# Mutating a nanobody against gentisate 1,2-dioxygenase

The target is gentisate 1,2-dioxygenase from Actinomycetes.

Target sequence: MDFRRSEPENLQREHGLDLKLLHPWPGLATPFRGAWCVLRPGDVTDRHQHREQELFIAMSGRAEVVVGGDTHVLEAGDLALMPGSVDHHIQNPHEEDFSYYAIWWDGIMAGEYLAEERPA

Starting nanobody, numbered sequentially rather than by an antibody scheme: QVQLQESGGGLVQAGGSLRLSCAAAGRTSSILAYGWFRQAPGKEREFVGTMFLPEDKAYYADSVKGRFIISRDNAKNTVYLQMNSLKPEDTAVYYCAARLSSRGEGDPDRYWGQGTQVTVSS

Computed backbone of the complex, before any changes:
């Protein structure tokens, strides 16, 4: 087992939120990328659009995902799948931290993963 | 660039009211949200409330809900915090913040005012 402990004081401020990237992790090869993410009260992620699909896994608190002008509430345990090339952001208008895990991928990442030789 | 300037702080007795103002200048047409935060001595900065534009939809921390009201005057690029039924626990420096809808390179996460002191005496 390869293990990483949660380090809530060792997050990096990126894109309007605090996060910790899944990669690099020596010995970890995946067809996707990911990050542990925390939106503090009042935080708004940078609005962006990318070809990658993205899955948000809500862990604690609640926040709002804004997609094409529509707003959707995410609460702990909820999942949101963002199709590629869709403009979106997440905002935390609430007084408690919102934490989630983000996983994203595209055909290039999947192709690179499948082309690598790995131990069975 | 956005510049924010708070005003309206002061000393007030418990149970009283104050209205804080935050005047915005610069790229004000790009503002997605205004926020109010506060910081008491020796404590971390605390969320008070936020207002999202253009609908002026406001959200509040539980400790101030029902007592504080965020409003806006679009013609003056000014957001207000009406503070009613003030308690000694509301004593803090109050900060206005603004978040742009899109951030370019060099833009901070939020623009901050310099803060205004509110002191509530019993």
């Amino acid at each position: 087992m390869d293990f990483r402990r949660s380090e809530p004081e060792n997050l990096q401020r990126e894109h309007g939120l605090d996060l910790k990237l899944l990669h690099p992790w020596p010995g970890l090869a995946t067809p996707f990328r990911g990050a542990w993410c925390v939106l503090r009260p009042g935080d708004v992620t940078d609005r962006h659009q990318h070809r990658e699909q993205e899955l948000f896994i809500a862990m604690s608190g609640r926040a709002e995902v804004v997609v094409g002008g529509d707003t959707h509430v995410l609460e702990a345990g909820d999942l949101a799948l963002m199709p590629g090339s869709v403009d979106h952001h997440i905002q935390n208008p609430h007084e408690e931290d919102f934490s989630y895990y983000a996983i994203w991928w595209d055909g290039i990442m999947a192709g690179e993963y499948l082309a690598e030789e790995r131990p069975a | 660039q956005v510049q924010l300037q708070e005003s309206g702080g002061g000393l007030v007795q418990a149970g009283g009211s104050l209205r804080l103002s935050c005047a915005a200048a610069g790229r004000t047409s790009s503002i997605l949200a205004y926020g109010w935060f506060r910081q008491a001595p020796g404590k971390e900065r605390e969320f008070v409330g936020t207002m999202f534009l253009p609908e002026d939809k406001a959200y509040y921390a539980d400790s101030v809900k029902g007592r504080f009201i965020i409003s806006r005057d679009n013609a003056k690029n000014t957001v207000y915090l009406q503070m009613n039924s003030l308690k000694p626990e509301d004593t803090a420096v109050y900060y206005c913040a603004a978040r742009l809808s899109s951030r370019g390179e060099g833009d901070p996460d939020r623009y901050w005012g310099q803060g205004t002191q509110v002191t509530v005496s019993s």

All structures and changes in binding described here were predicted, not measured.

## R110K

The first mutant replaced R110, in the nanobody's CDR3, with lysine. The arginine formed a salt bridge with the target's D43, hydrogen-bonded to the backbone of G42 and lay near the like-charged R13.

Predicted affinity decreased sharply, and the model could not place the mutant reliably. Lysine keeps the positive charge, so the loss probably reflects arginine's longer reach and its flat guanidinium group, which can donate hydrogen bonds in several directions at once.

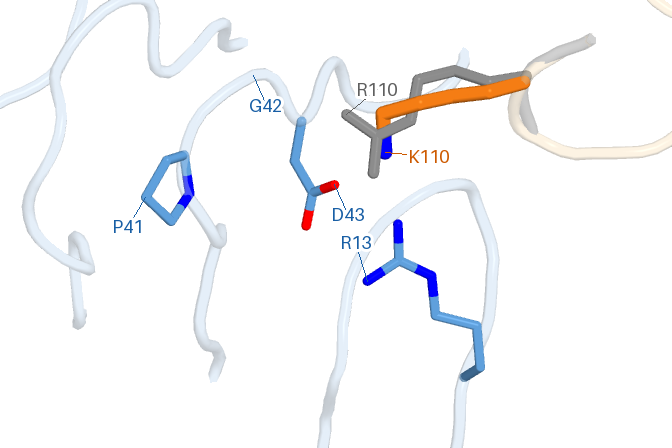
R110K laid onto the earlier pose near R13, P41, G42 and D43, with the old side chain in gray, the new one in orange and target residues in blue. Here and below, any dashes link polar atoms that lie close in one sampled model; a bond that most other predictions lack is treated as absent in the text.

## Y59F

Y59, in the nanobody's CDR2, hydrogen-bonded to the target's E64 and rested against E64, P93 and H94. Phenylalanine keeps the ring and drops the hydroxyl.

By the model, this mutant was far less likely to bind, and no dependable complex emerged. One plausible reading is that the ring stayed beside the E64 carboxylate while offering it no polar partner.

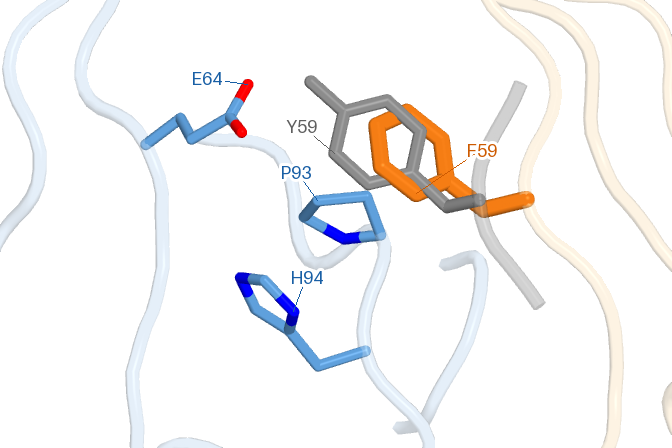
Y59F with the target's E64, P93 and H94.

## D109E

The nanobody's D109, in CDR3, formed a salt bridge with the target's R13. Glutamate carries the same charge on a side chain one carbon longer.

The modelled interaction got much weaker, leaving the binding geometry uncertain. The extra length may have put the carboxylate in the wrong place for R13, or disturbed the loop beside R110.

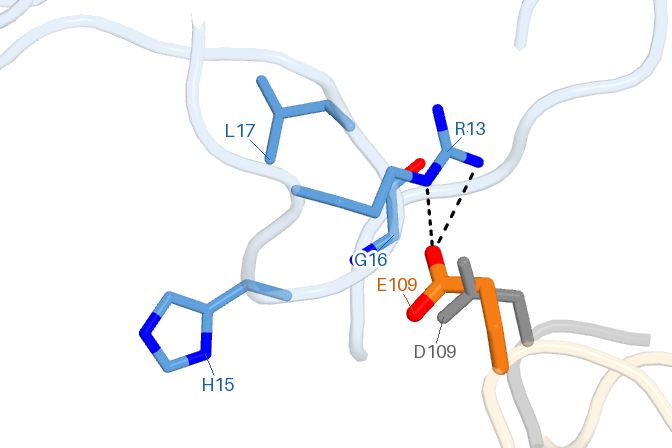
D109E with the target's R13, H15, G16 and L17.

## Y59S

Still on the starting design, Y59 became serine. This retained a hydroxyl but removed the ring that lay against the target's E64, P93 and H94.

Predicted affinity fell steeply, with no trustworthy placement on the target. Serine's hydroxyl sits close to the backbone and probably could not reach E64, so in this design the mutation may have given up both hydrogen bond and packing with nothing to compensate.

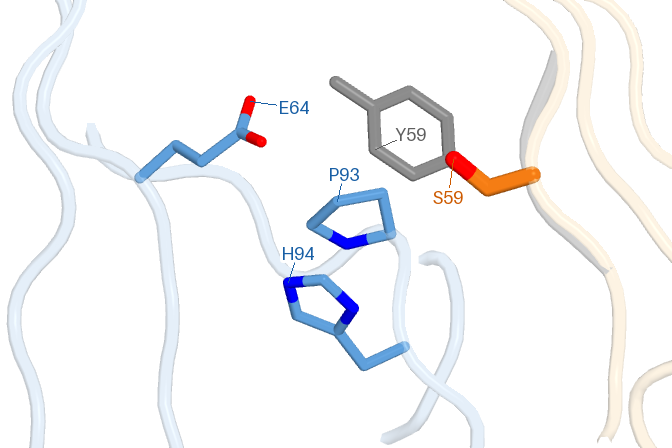
Y59S laid onto the earlier pose, beside the target's E64, P93 and H94.

## L100V

L100, in the nanobody's CDR3, had no consistent contact with the target. The mutation swapped it for the shorter, beta-branched valine.

The modelled interaction got stronger, and L100V became the running best. V100 itself only grazed the target's D46, but the nanobody shifted as a whole. Its T50 gained a hydrogen bond to the backbone of the target's G42, and both T50 and F52 now packed against that glycine. In exchange, T50 left the target's P93, Y59 left H94, and D62 stopped packing against E95. The benefit was probably indirect, with valine adjusting CDR3 so that CDR2 could settle onto G42.

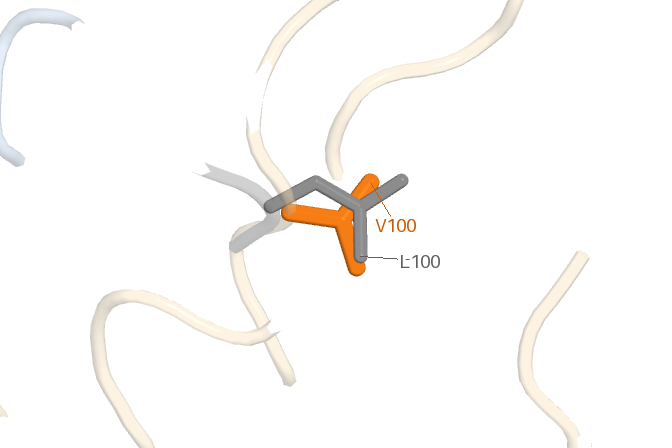
L100V with the old binder laid onto the new pose, where no target residue is near enough to be drawn.

## R110Y

With L100V carried forward, the nanobody's R110 still paired with the target's D43 and hydrogen-bonded to the G42 backbone. This mutant put tyrosine there.

It was much less likely to bind, by the model, which found no convincing way to dock it. Tyrosine can donate a hydrogen bond but cannot form a salt bridge. Together with R110K, this suggests that the site needs both the charge and the shape of arginine.

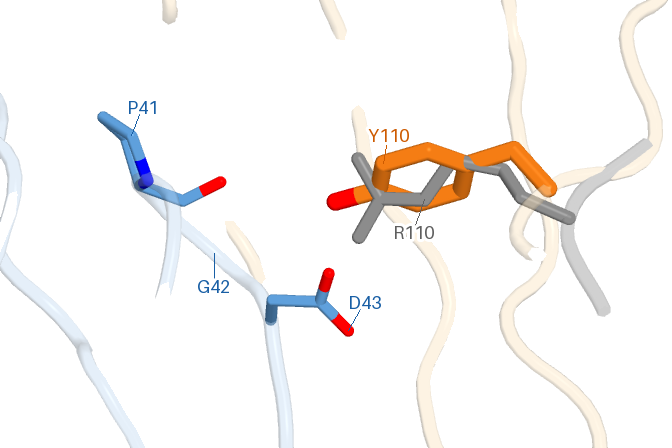
R110Y laid onto the earlier pose, near the target's P41, G42 and D43.

## F52Q

In the running best, the ring of F52 in CDR2 lay against the target's G42, V44, Q91, N92 and P93. It was replaced with the polar, flexible glutamine.

Predicted affinity decreased greatly, and the mutant had no well-defined position on the target. Valine, proline and exposed backbone make a good seat for a flat, nonpolar ring, and glutamine probably could not cover that surface as well.

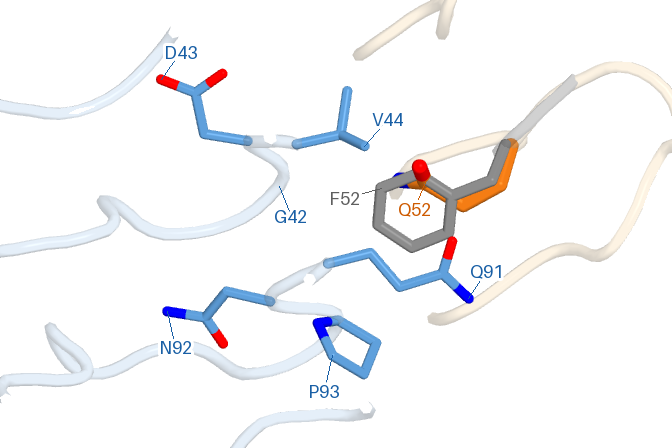
F52Q laid onto the earlier pose, among the target's G42, D43, V44, Q91, N92 and P93.

## Y59G

In the L100V design, the nanobody's Y59 hydrogen-bonded to the target's E64 and packed against E64 and P93. Glycine removed the side chain altogether.

Predicted affinity increased, making the L100V/Y59G double mutant the running best. G59 only brushed P93, but the nanobody's nearby K57 now formed a salt bridge with E64. Its D62 also regained packing against the target's E95. On the other side of the ledger, R99 lost a hydrogen bond to the backbone of the target's H15, and R110 came close to the like-charged R13 again.

Removing the ring may have let K57 take over as the partner of E64. Phenylalanine and serine had been tried only before L100V shifted the pose, so the difference could reflect the background as well as glycine itself.

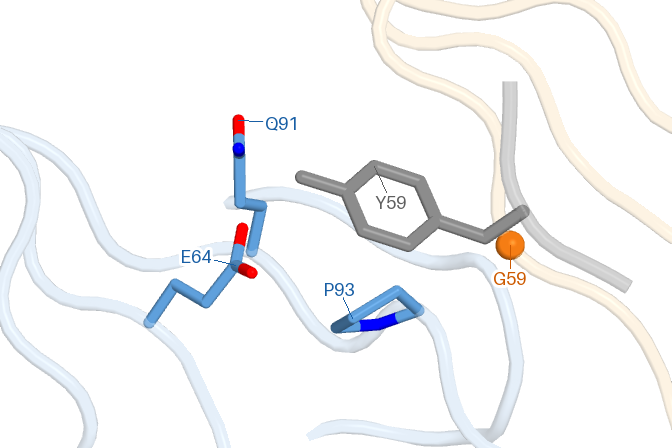
Y59G with the target's E64, Q91 and P93.

## G59A

The nanobody's new G59 made only glancing contact with the target's P93. Alanine added a single methyl group.

The modelled interaction became far weaker, and the complex could no longer be predicted with confidence. So slight a contact does not explain so large a loss. The arrangement adopted after Y59G may leave little room here, or may depend on glycine's backbone freedom.

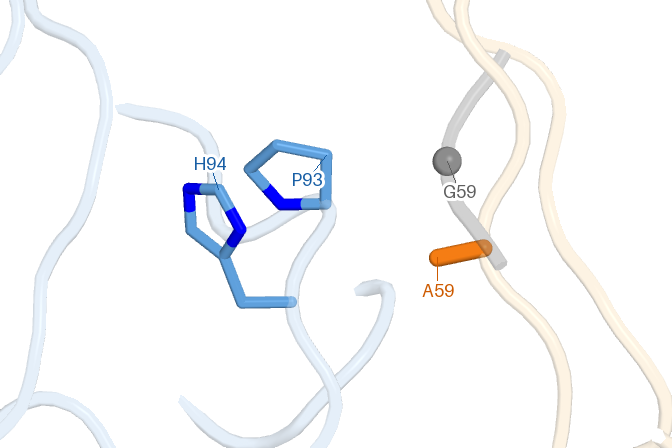
G59A beside the target's P93 and H94.

## F52Q with L100V and Y59G

Glutamine was tried at position 52 again, this time in the double mutant. The nanobody's F52 still lay across the target's G42, V44 and the stretch from Q91 to P93.

Once more the model made binding far less likely and gave no reliable complex. The new K57 salt bridge apparently could not make up for the missing ring.

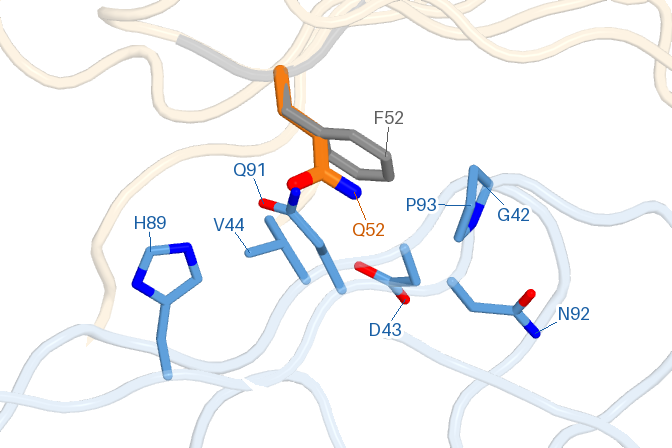
F52Q laid onto the earlier pose, with the target's G42, D43, V44, H89, Q91, N92 and P93.

## F52Y

This mutant added a hydroxyl to the nanobody's F52, keeping the ring that contacted the target's G42, V44, Q91, N92 and P93.

Predicted affinity decreased, though less drastically than with glutamine. Y52 still packed against G42, V44, Q91 and P93, and it hydrogen-bonded to the backbone of G42, D43 and N92. The nanobody's F47 also gained contact with the target's P93. These added contacts do not account for a loss. Possibly, stripping water from the hydroxyl and fitting it against the backbone cost more than the hydrogen bonds repaid.

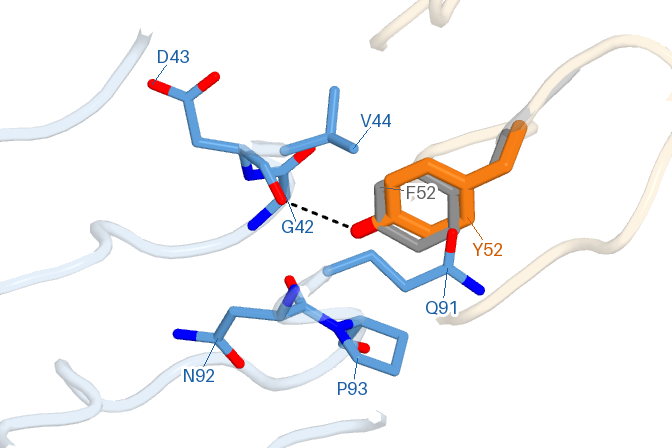
F52Y among the target's G42, D43, V44, Q91, N92 and P93.

## F52L

Leucine was next in place of the nanobody's F52, putting a branched, nonpolar side chain where the ring met the target's V44, P93 and their neighbours.

The modelled interaction weakened dramatically, and no clear binding mode remained. Hydrophobicity alone seems insufficient here, probably because leucine is too short and not flat enough to span the patch.

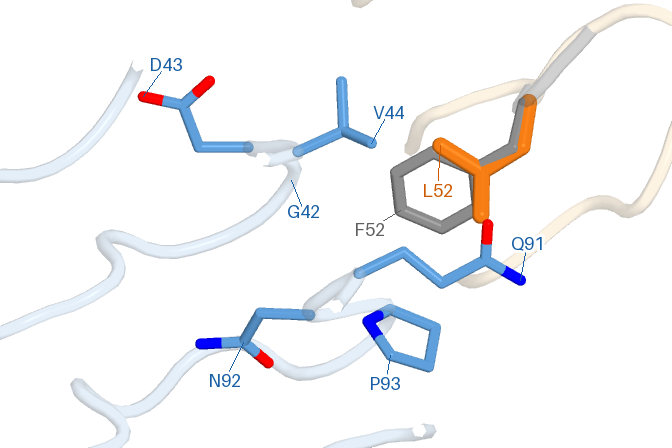
F52L laid onto the earlier pose, near the target's G42, D43, V44, Q91, N92 and P93.

## F52W

Tryptophan put a larger aromatic system at the nanobody's position 52, where phenylalanine sat between the target's G42–V44 and Q91–P93 segments.

By the model, the mutant was much less likely to bind, and its placement was uncertain. The indole was probably too bulky. Taken together, the substitutions at this position point to a site closely matched to a plain phenyl ring.

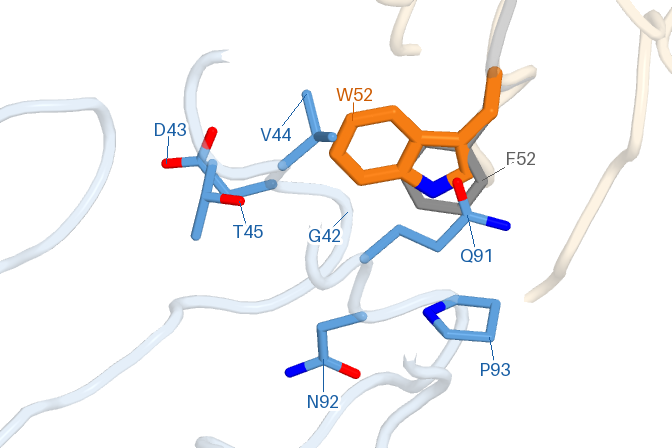
F52W laid onto the earlier pose, with the target's G42, D43, V44, T45, Q91, N92 and P93.

## E55V

E55, in the nanobody's CDR2, made no lasting contact with the target. Valine replaced its negative charge with a small, nonpolar group.

Predicted affinity dropped a long way, and the model did not settle on a credible complex. No lost contact explains this. A beta-branched residue might distort the loop that presents F52 and K57.

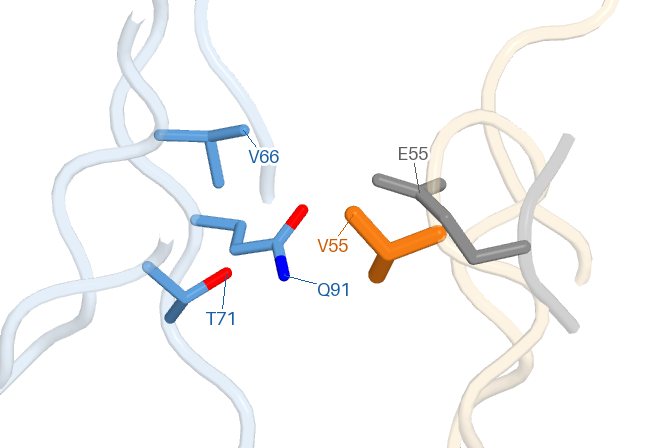
E55V laid onto the earlier pose, near the target's V66, T71 and Q91.

## E55I

The same glutamate, which had no regular partner on the target, was then changed to the slightly larger isoleucine.

The modelled interaction again got much weaker, without a dependable pose. The contacts offer no explanation here either. Both replacements were uncharged, nonpolar and beta-branched, so these mutants cannot separate an effect of charge from one of loop shape.

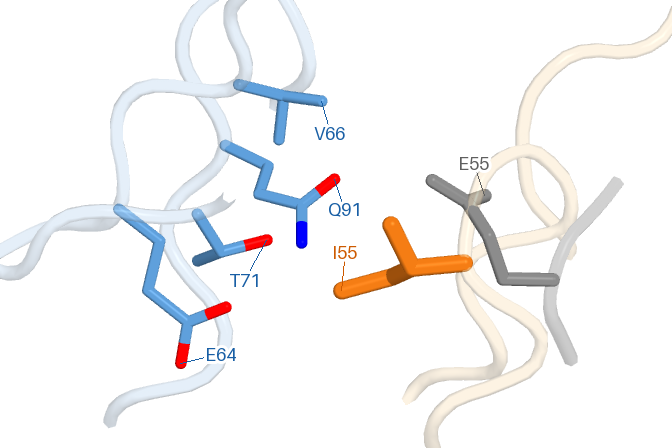
E55I near the target's E64, V66, T71 and Q91.

## R99D

In the running best, R99 of CDR3 formed salt bridges with the target's D43 and D46, packed against D43 and hydrogen-bonded to the V44 backbone, while lying near the like-charged R13. Aspartate reversed its charge and shortened it.

The mutant was far less likely to bind, by the model, and could not be positioned with any certainty. The probable cause is that attraction to the target's aspartates turned into repulsion, while the backbone hydrogen bond lost its donor.

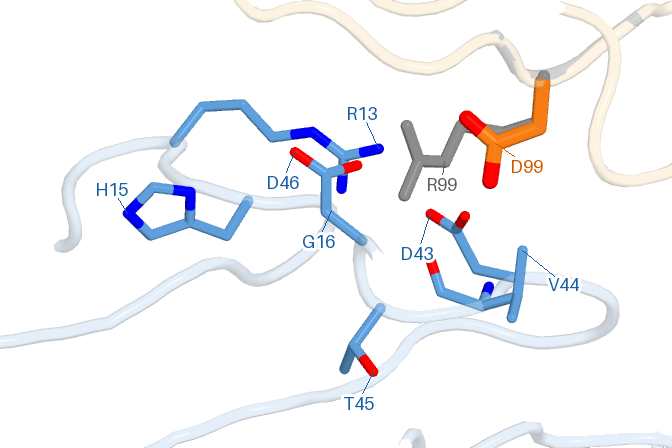
R99D laid onto the earlier pose, with the target's R13, H15, G16, D43, V44, T45 and D46.

## G59P

The nanobody's G59, which just skimmed the target's P93, was changed to proline, the most conformationally restricted residue.

Predicted affinity decreased heavily, and no reliable complex was found. Proline adds bulk, restricts the backbone and removes its amide hydrogen. As with alanine, the result suggests that this arrangement depends on glycine's small size or flexibility.

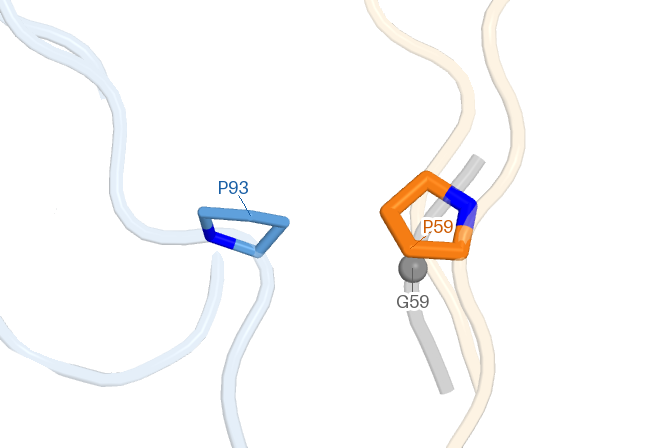
G59P beside the target's P93.

## The final design

The best design overall carried Y59G and L100V. Its predicted affinity was far higher than that of the starting nanobody, and its interface was modelled with confidence.

Final sequence: QVQLQESGGGLVQAGGSLRLSCAAAGRTSSILAYGWFRQAPGKEREFVGTMFLPEDKAGYADSVKGRFIISRDNAKNTVYLQMNSLKPEDTAVYYCAARVSSRGEGDPDRYWGQGTQVTVSS

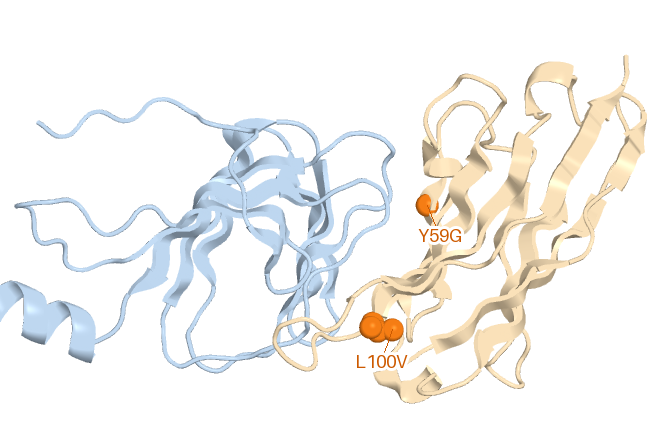
The final complex, with the target in pale blue, the nanobody in pale orange and the side chains that differ from the start as orange spheres.

## What this target wants from a binder

The predictions favor arginines facing the target's acidic loop. The nanobody's R99 pairs with D43 and D46, and its R110 with D43, while its S102 adds hydrogen bonds to D46. Aspartate at 99 and lysine or tyrosine at 110 are best avoided. Opposite the target's R13, the model prefers aspartate at 109 to the longer glutamate.

For the patch formed by the target's G42, V44 and Q91–P93, the predictions favor phenylalanine at 52 over smaller, larger or more polar side chains. Beside it, the nanobody's T50 hydrogen-bonds to the G42 backbone, L32 touches V44, and the framework residue F47 covers P41, G42, H94 and E95. The framework's A61 and D62 also rest against E95, though none of these supporting positions was mutated.

The target's E64 appears to want a polar partner, supplied in the final design by the nanobody's K57. In that arrangement the predictions favor glycine at 59, and neither alanine nor proline. They also favor valine over leucine at 100, and glutamate over valine or isoleucine at 55. These last positions make little or no direct contact, yet all of them changed predicted binding, perhaps by controlling how the contacting residues meet the target.